# Fitting a Minibinder to a Bacterial Antitoxin

The target is a bacterial antitoxin, and the surface the binder covers is mostly helical, ending in a glycine-rich loop. Leucines and a tyrosine lie there among charged and polar side chains. The binder, 83 residues long, meets this surface mainly through its second and third helices.

Target sequence: MDTITYTAARASLADTMDRVVNDHEPVIITRSREQSVVMVSLDDYKAMEETAYLLRSPKSAQRLLRSIAQLESGGGQVRDLTE

Starting binder: SEKEEIERLRYLISQVLKEMEEILKELEKYGAPKTILKLVKYIINKGKERIKSDDAGTLSSVLSALRELREIFREYLEQLKAR

Predicted starting complex, target first:
Amino acid sequence: MDTITYTAARASLADTMDRVVNDHEPVIITRSREQSVVMVSLDDYKAMEETAYLLRSPKSAQRLLRSIAQLESGGGQVRDLTE
Amino acid sequence: SEKEEIERLRYLISQVLKEMEEILKELEKYGAPKTILKLVKYIINKGKERIKSDDAGTLSSVLSALRELREIFREYLEQLKAR
């Protein structure tokens, strides 16, 4: 993730936005000391929000992740065979 | 018989996968992010892979997982529609 100054971003805002959108790489923009923001594409921001929604509570996260793990490799213990 | 149980489980899994395909179409229609769409596609493809098992315990586990995942993404779809 790149960090650029406010001055650099201001000078080439459209090119910075194109890079962020096309490369799917957020950019940190700093003005001074502790004044920093992150520029992200709208699509990437929405994806982060919807992922956060699915995992919004420990219960929701457990449901989703447990079910996926079970689908990937879950299996019952093989029962003893009878004739 | 175990063969009949395997055939029944495959039928049930097949029906859940069909419902998941419909949920995927609705998610696309209502603008779910590409990352979420890829996750649902992955789930469907994994189910299509695991349905081929000859082990009833495995098929039962797969069915249970897919039913939970179906409900999770139905709930998410309802939230998307409400926006």

All structures and binding outcomes here come from a model's predictions, and none has been measured in an experiment. Each step makes one or two substitutions in the baseline, the best design so far, and is compared with it.

## The face of helix 3

Q: What does I72Y do in the binder's helix 3?

A: Predicted binding is reduced. Ile72 rests against the target's Arg63 and Leu64. Tyrosine keeps the Leu64 contact and hydrogen-bonds to the backbone of target Leu54, but leaves Arg63. The new bond apparently does not make up for a poorer fit.

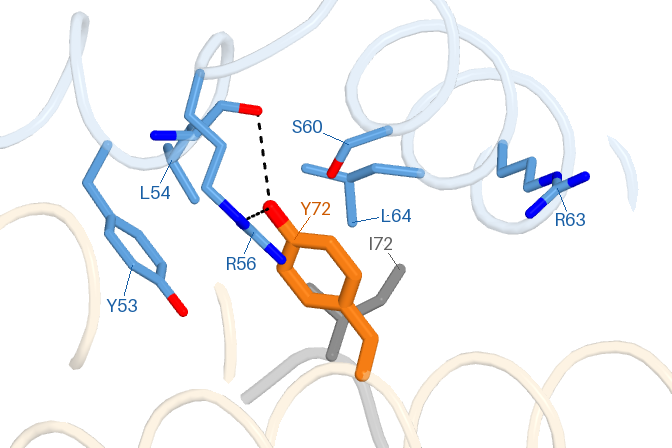
I72Y near target Leu54, Arg63 and Leu64, with the old side chain gray, the new one orange and target residues blue. Dashes in these pictures mark polar contacts in a single prediction; the text follows the consensus of the predictions, so the two can differ.

Q: How do L66W and Q79L fare together on the same helix?

A: They are predicted to destabilize the complex greatly. Binder Leu66 touches target Leu71, and binder Gln79 touches target Tyr53, but neither replacement can be placed reliably. Tryptophan may be too bulky, although the two effects cannot be separated.

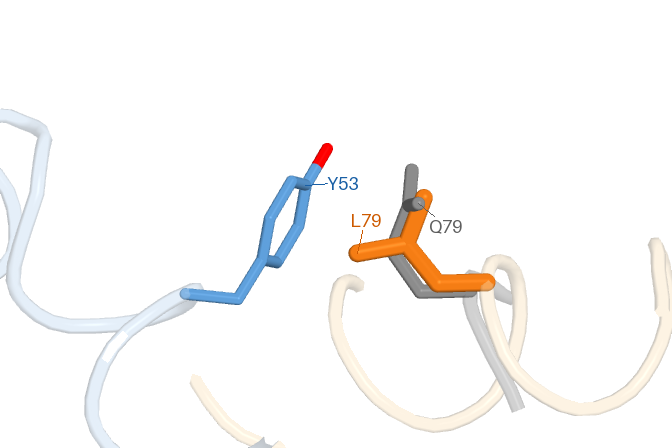
Q79L beside the target's Tyr53.

Q: What about L66I alone?

A: Predicted binding is essentially unchanged, so the starting design remains the baseline. Isoleucine matches leucine in size and hydrophobicity, and it meets target Leu71 as leucine does.

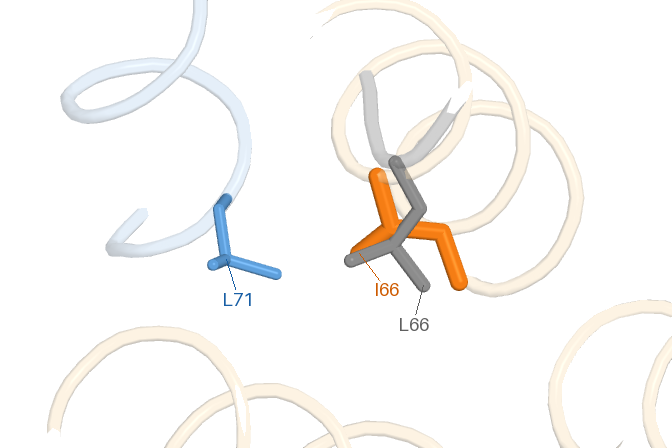
L66I beside the target's Leu71.

Q: What follows from Q79F, near the end of helix 3?

A: Predicted affinity stays about level, and the substitution is not kept. The ring retains target Tyr53 and adds Glu50, while binder Leu39 reaches target Ile68. Binder Tyr76, however, loses its hydrogen bond to Glu50, so the gains and the loss may cancel.

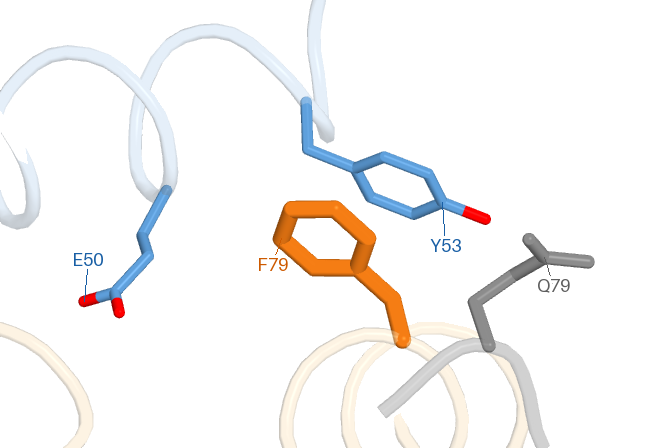
Q79F with target Glu50 and Tyr53.

Q: How does the middle of helix 3 respond to L69Q?

A: Predicted binding is far weaker. Leu69 lies against target Ser67, whereas the glutamine variant has no dependable modelled arrangement. A likely reason is the cost of burying a polar amide without suitable hydrogen-bond partners.

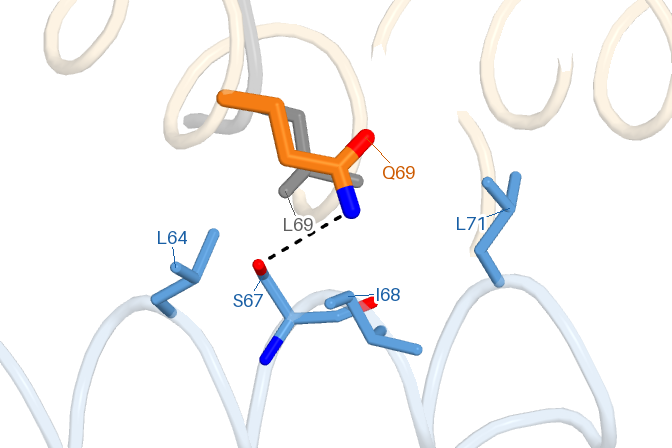
L69Q among target Leu64, Ser67, Ile68 and Leu71.

## Helix 2 and the loop before it

Q: What is the effect of K46R in the binder's helix 2?

A: Predicted affinity decreases. The lysine lies along target Leu71 and Glu72, and with arginine the binder's placement becomes uncertain. Both are positively charged, so arginine's broader tip may be the difficulty.

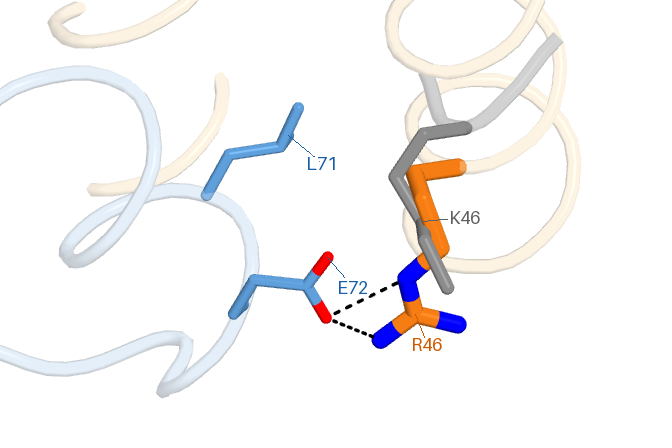
K46R near target Leu71 and Glu72.

Q: What happens when Y42R in helix 2 joins S64Y in helix 3?

A: The pair is predicted to destabilize the complex. Tyr42 touches and hydrogen-bonds to target Glu72, while Ser64 only grazes target Gln70. Arginine could in principle pair with glutamate, but the new geometry is too uncertain to show this or to single out either substitution.

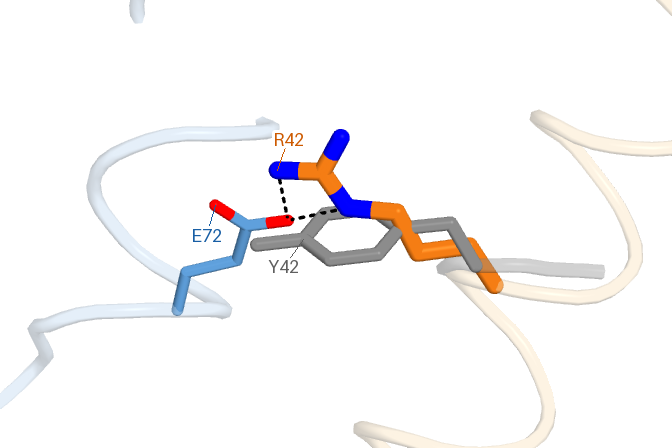
Y42R beside the target's Glu72.

Q: What do P33S and K34S do where the loop enters helix 2?

A: Predicted binding is improved, and both enter the baseline. Previously, Pro33 rests on target Ala47 and Glu50, and Lys34 has no consistent partner. Now Ser33 touches target Lys46 and Ala47 and hydrogen-bonds to Glu50, while Ser34 bonds to target Asp43, each serine using both backbone and side chain.

The backbone of binder Gly31 also bonds to target Lys46. Further away, binder Arg83 shifts its salt bridge from target Glu50 to Glu49, and binder Tyr76 loses touch with target Leu54. Small polar residues plausibly let the target's carboxylates approach the free backbone amides at the helix start, though neither serine can be credited alone.

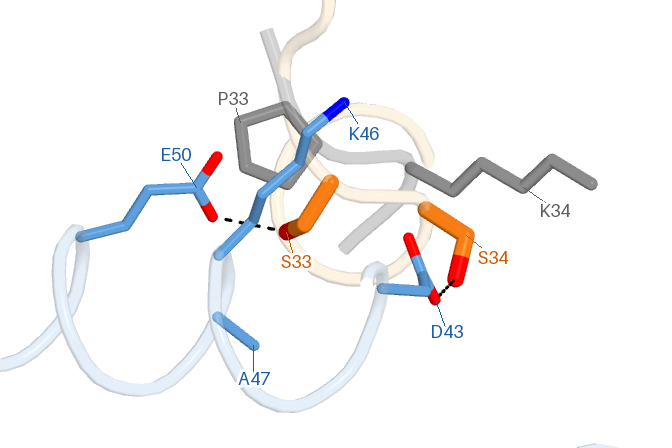
P33S and K34S with target Asp43, Lys46, Ala47 and Glu50.

## Around the target's Tyr53 and Arg63

Q: On this baseline, what does Y76K do in helix 3?

A: It leaves predicted binding about the same and is set aside. Lysine still touches target Glu50 and Tyr53 but lacks tyrosine's hydrogen bond to Glu50, which suggests that this bond adds little.

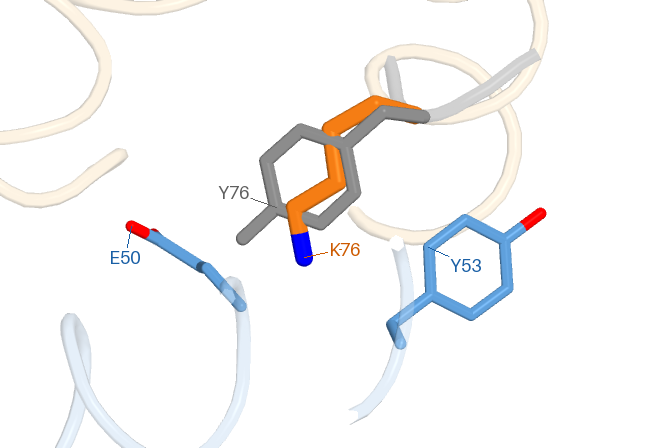
Y76K with target Glu50 and Tyr53.

Q: How do the nearby substitutions E75F and Q79I fare?

A: Predicted binding is weaker. Glu75 forms a salt bridge with target Arg63, whereas phenylalanine finds no lasting contact. Ile79 keeps glutamine's contact with target Tyr53. The lost charge pair is a plausible cause, but it is not tested alone.

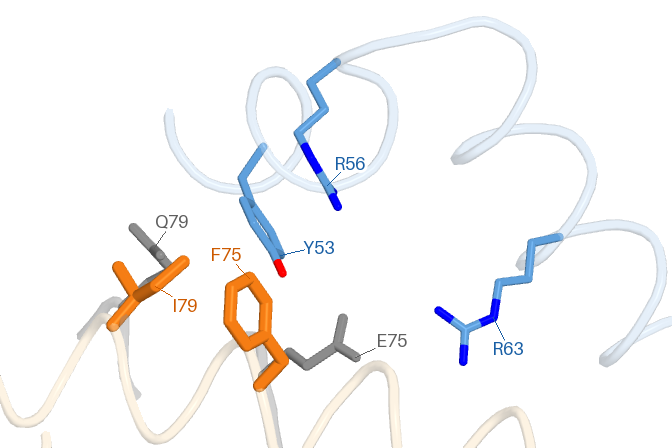
E75F and Q79I near target Tyr53, Arg56 and Arg63.

Q: And if Q79I comes with G47W in helix 2?

A: Predicted affinity decreases sharply. In the baseline, Gly47 just brushes target Leu71 and Gln79 meets target Tyr53; the variant yields no trustworthy contacts. Tryptophan may crowd a space that suits glycine, although Q79I could contribute.

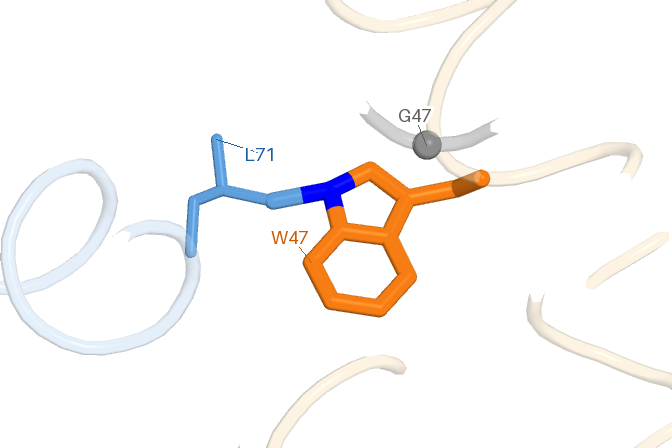
G47W beside the target's Leu71.

Q: What does Q79E do by itself?

A: Predicted binding hardly moves, and Gln79 stays. Glutamate has nearly the same shape and still leans on target Tyr53, so this position seems to tolerate a negative charge.

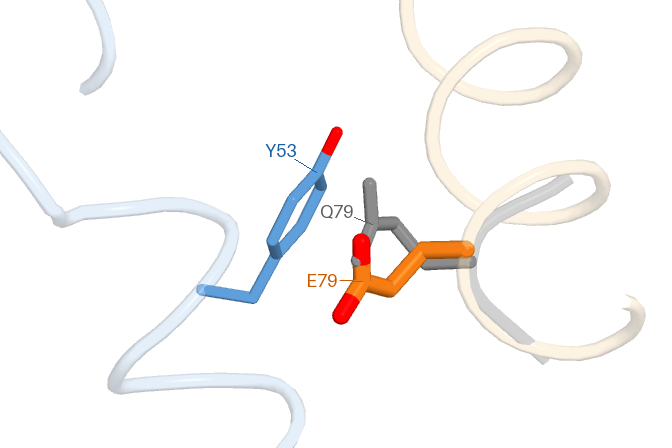
Q79E beside the target's Tyr53.

## From the target's Leu64 to its glycine-rich loop

Q: What comes of pairing I36Y in helix 2 with I72L in helix 3?

A: Predicted binding is reduced. Each replacement keeps the old partners: target Glu50 for Tyr36, and target Arg63 and Leu64 for Leu72. Yet binder Glu68 loses its packing against target Arg63 and Ser67, and binder Phe73 separates from Leu64. Either substitution might shift how helix 3 sits.

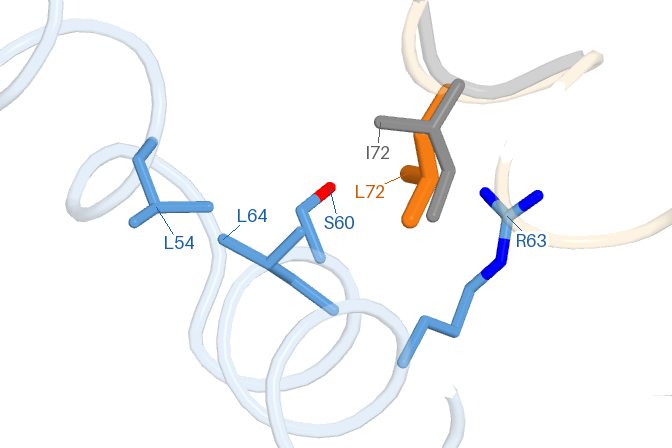
I72L among target Leu54, Ser60, Arg63 and Leu64.

Q: How does I72A compare with the baseline?

A: It is predicted to destabilize the complex severely, and the model no longer settles on how the chains meet. A methyl group probably cannot fill the space that isoleucine occupies against target Arg63 and Leu64. Taken with I72Y, this suggests a site that is selective about size.

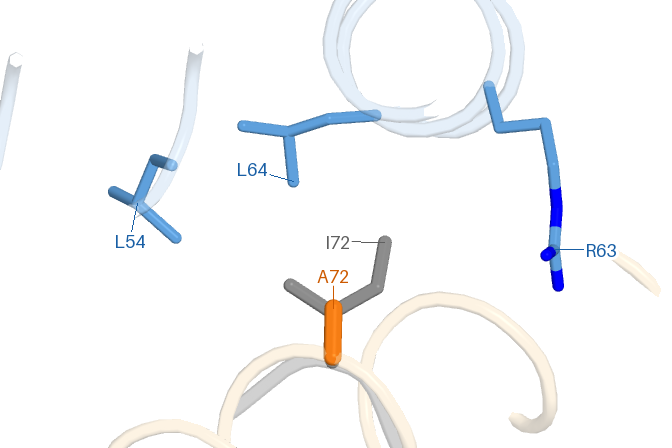
I72A near target Leu54, Arg63 and Leu64.

Q: What do S61E and E68S change, earlier in helix 3?

A: Predicted affinity is about the same, and neither is kept. Glu61 preserves serine's hydrogen bonds to target Gln70 and adds contact with Gly74. Ser68 gives up glutamate's packing and its salt bridge to target Arg63 for a hydrogen bond to target Ser67. These changes may offset each other, or each may matter little.

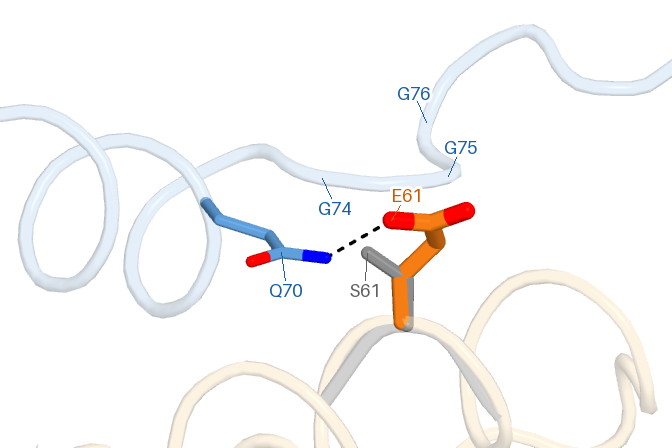
S61E with target Gln70, Gly74, Gly75 and Gly76.

Q: Back in the binder's helix 2, what does K46V do?

A: Predicted binding is effectively unchanged, so lysine stays. Valine holds target Leu71 but loses Glu72, while binder Ser61 gains a hydrogen bond to the backbone of target Gly75. A positive charge here appears dispensable.

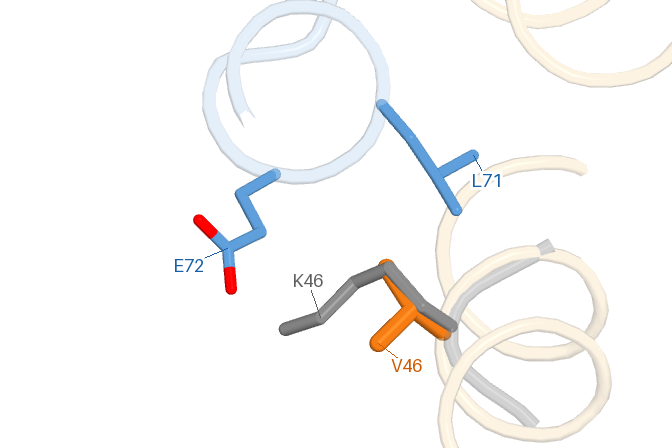
K46V near target Leu71 and Glu72.

## The end of helix 3

Q: What is the result of Y76F?

A: It is predicted to stabilize the complex and joins the baseline. Removing the hydroxyl ends the hydrogen bond to target Glu50, but the ring still touches Glu50 and Tyr53 and now reaches Leu54. Lysine also drops that bond, without gaining Leu54, so the added hydrophobic packing is the likelier explanation.

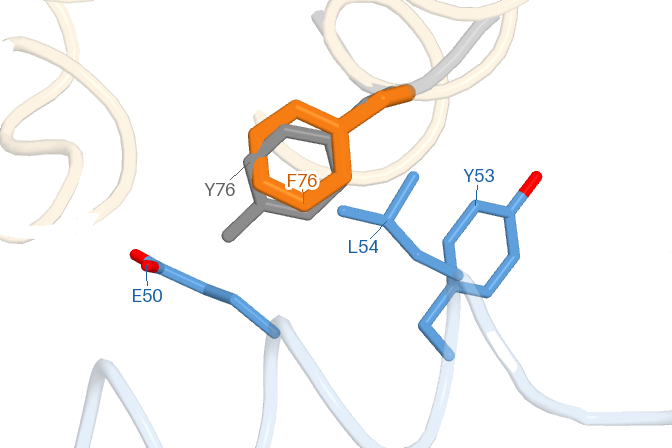
Y76F with target Glu50, Tyr53 and Leu54.

Q: With Phe76 in place, what does Q79Y do?

A: Predicted affinity increases, and the substitution is carried forward. Glutamine touches target Tyr53, while tyrosine covers Glu50 too. Binder Leu80 also meets Glu50, and binder Arg83 regains its salt bridge there, despite nearing the like charge of target Lys46. Broader packing may explain the gain. Q79F reaches the same target residues without benefit on an earlier baseline, so either the hydroxyl or the changed surroundings could make the difference.

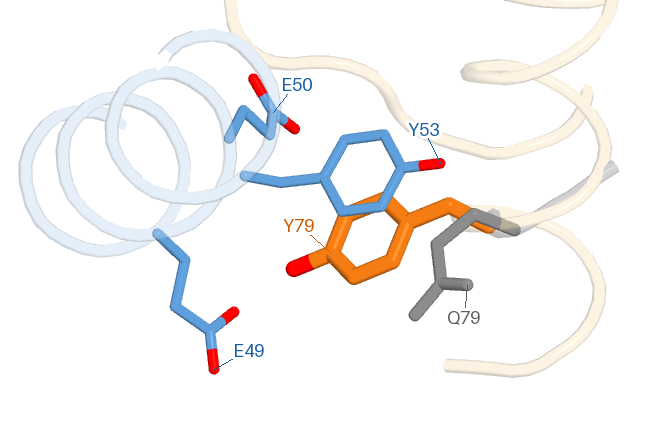
Q79Y with target Glu49, Glu50 and Tyr53.

## The whole interface

The best design carries P33S, K34S, Y76F and Q79Y, and its predicted binding is far stronger than that of the starting design.

Final binder: SEKEEIERLRYLISQVLKEMEEILKELEKYGASSTILKLVKYIINKGKERIKSDDAGTLSSVLSALRELREIFREFLEYLKAR

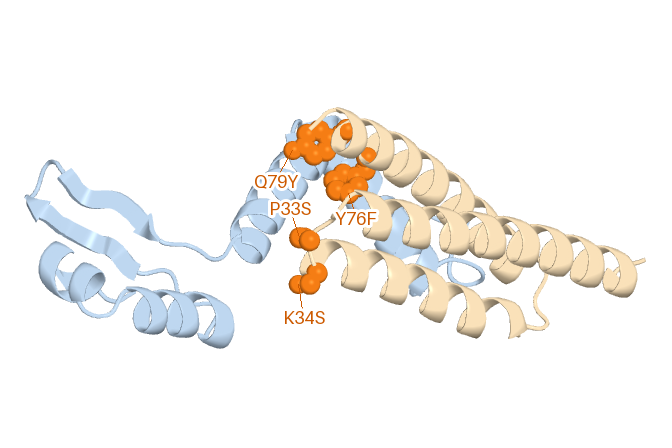
The final complex, with the target pale blue, the binder pale orange and the side chains changed by P33S, K34S, Y76F and Q79Y as orange spheres.

The predictions favor medium-sized hydrophobic side chains at the center: binder Leu69 against target Ser67 and Leu71, Ile72 against target Arg63 and Leu64, and leucine or isoleucine at binder position 66. Around target Glu50 and Tyr53, they favor the binder's aromatic Phe76 and Tyr79. At the start of helix 2, they favor Ser33 and Ser34 together, hydrogen-bonding to the target's Glu50 and Asp43.

They disfavor glutamine at binder position 69, alanine or tyrosine at 72, and arginine at 46, where valine is tolerated. More tentatively, since the evidence comes from paired substitutions, they favor keeping the binder's Tyr42 and its Glu75 salt bridge, and avoiding tryptophan at positions 47 and 66, next to the target's Leu71.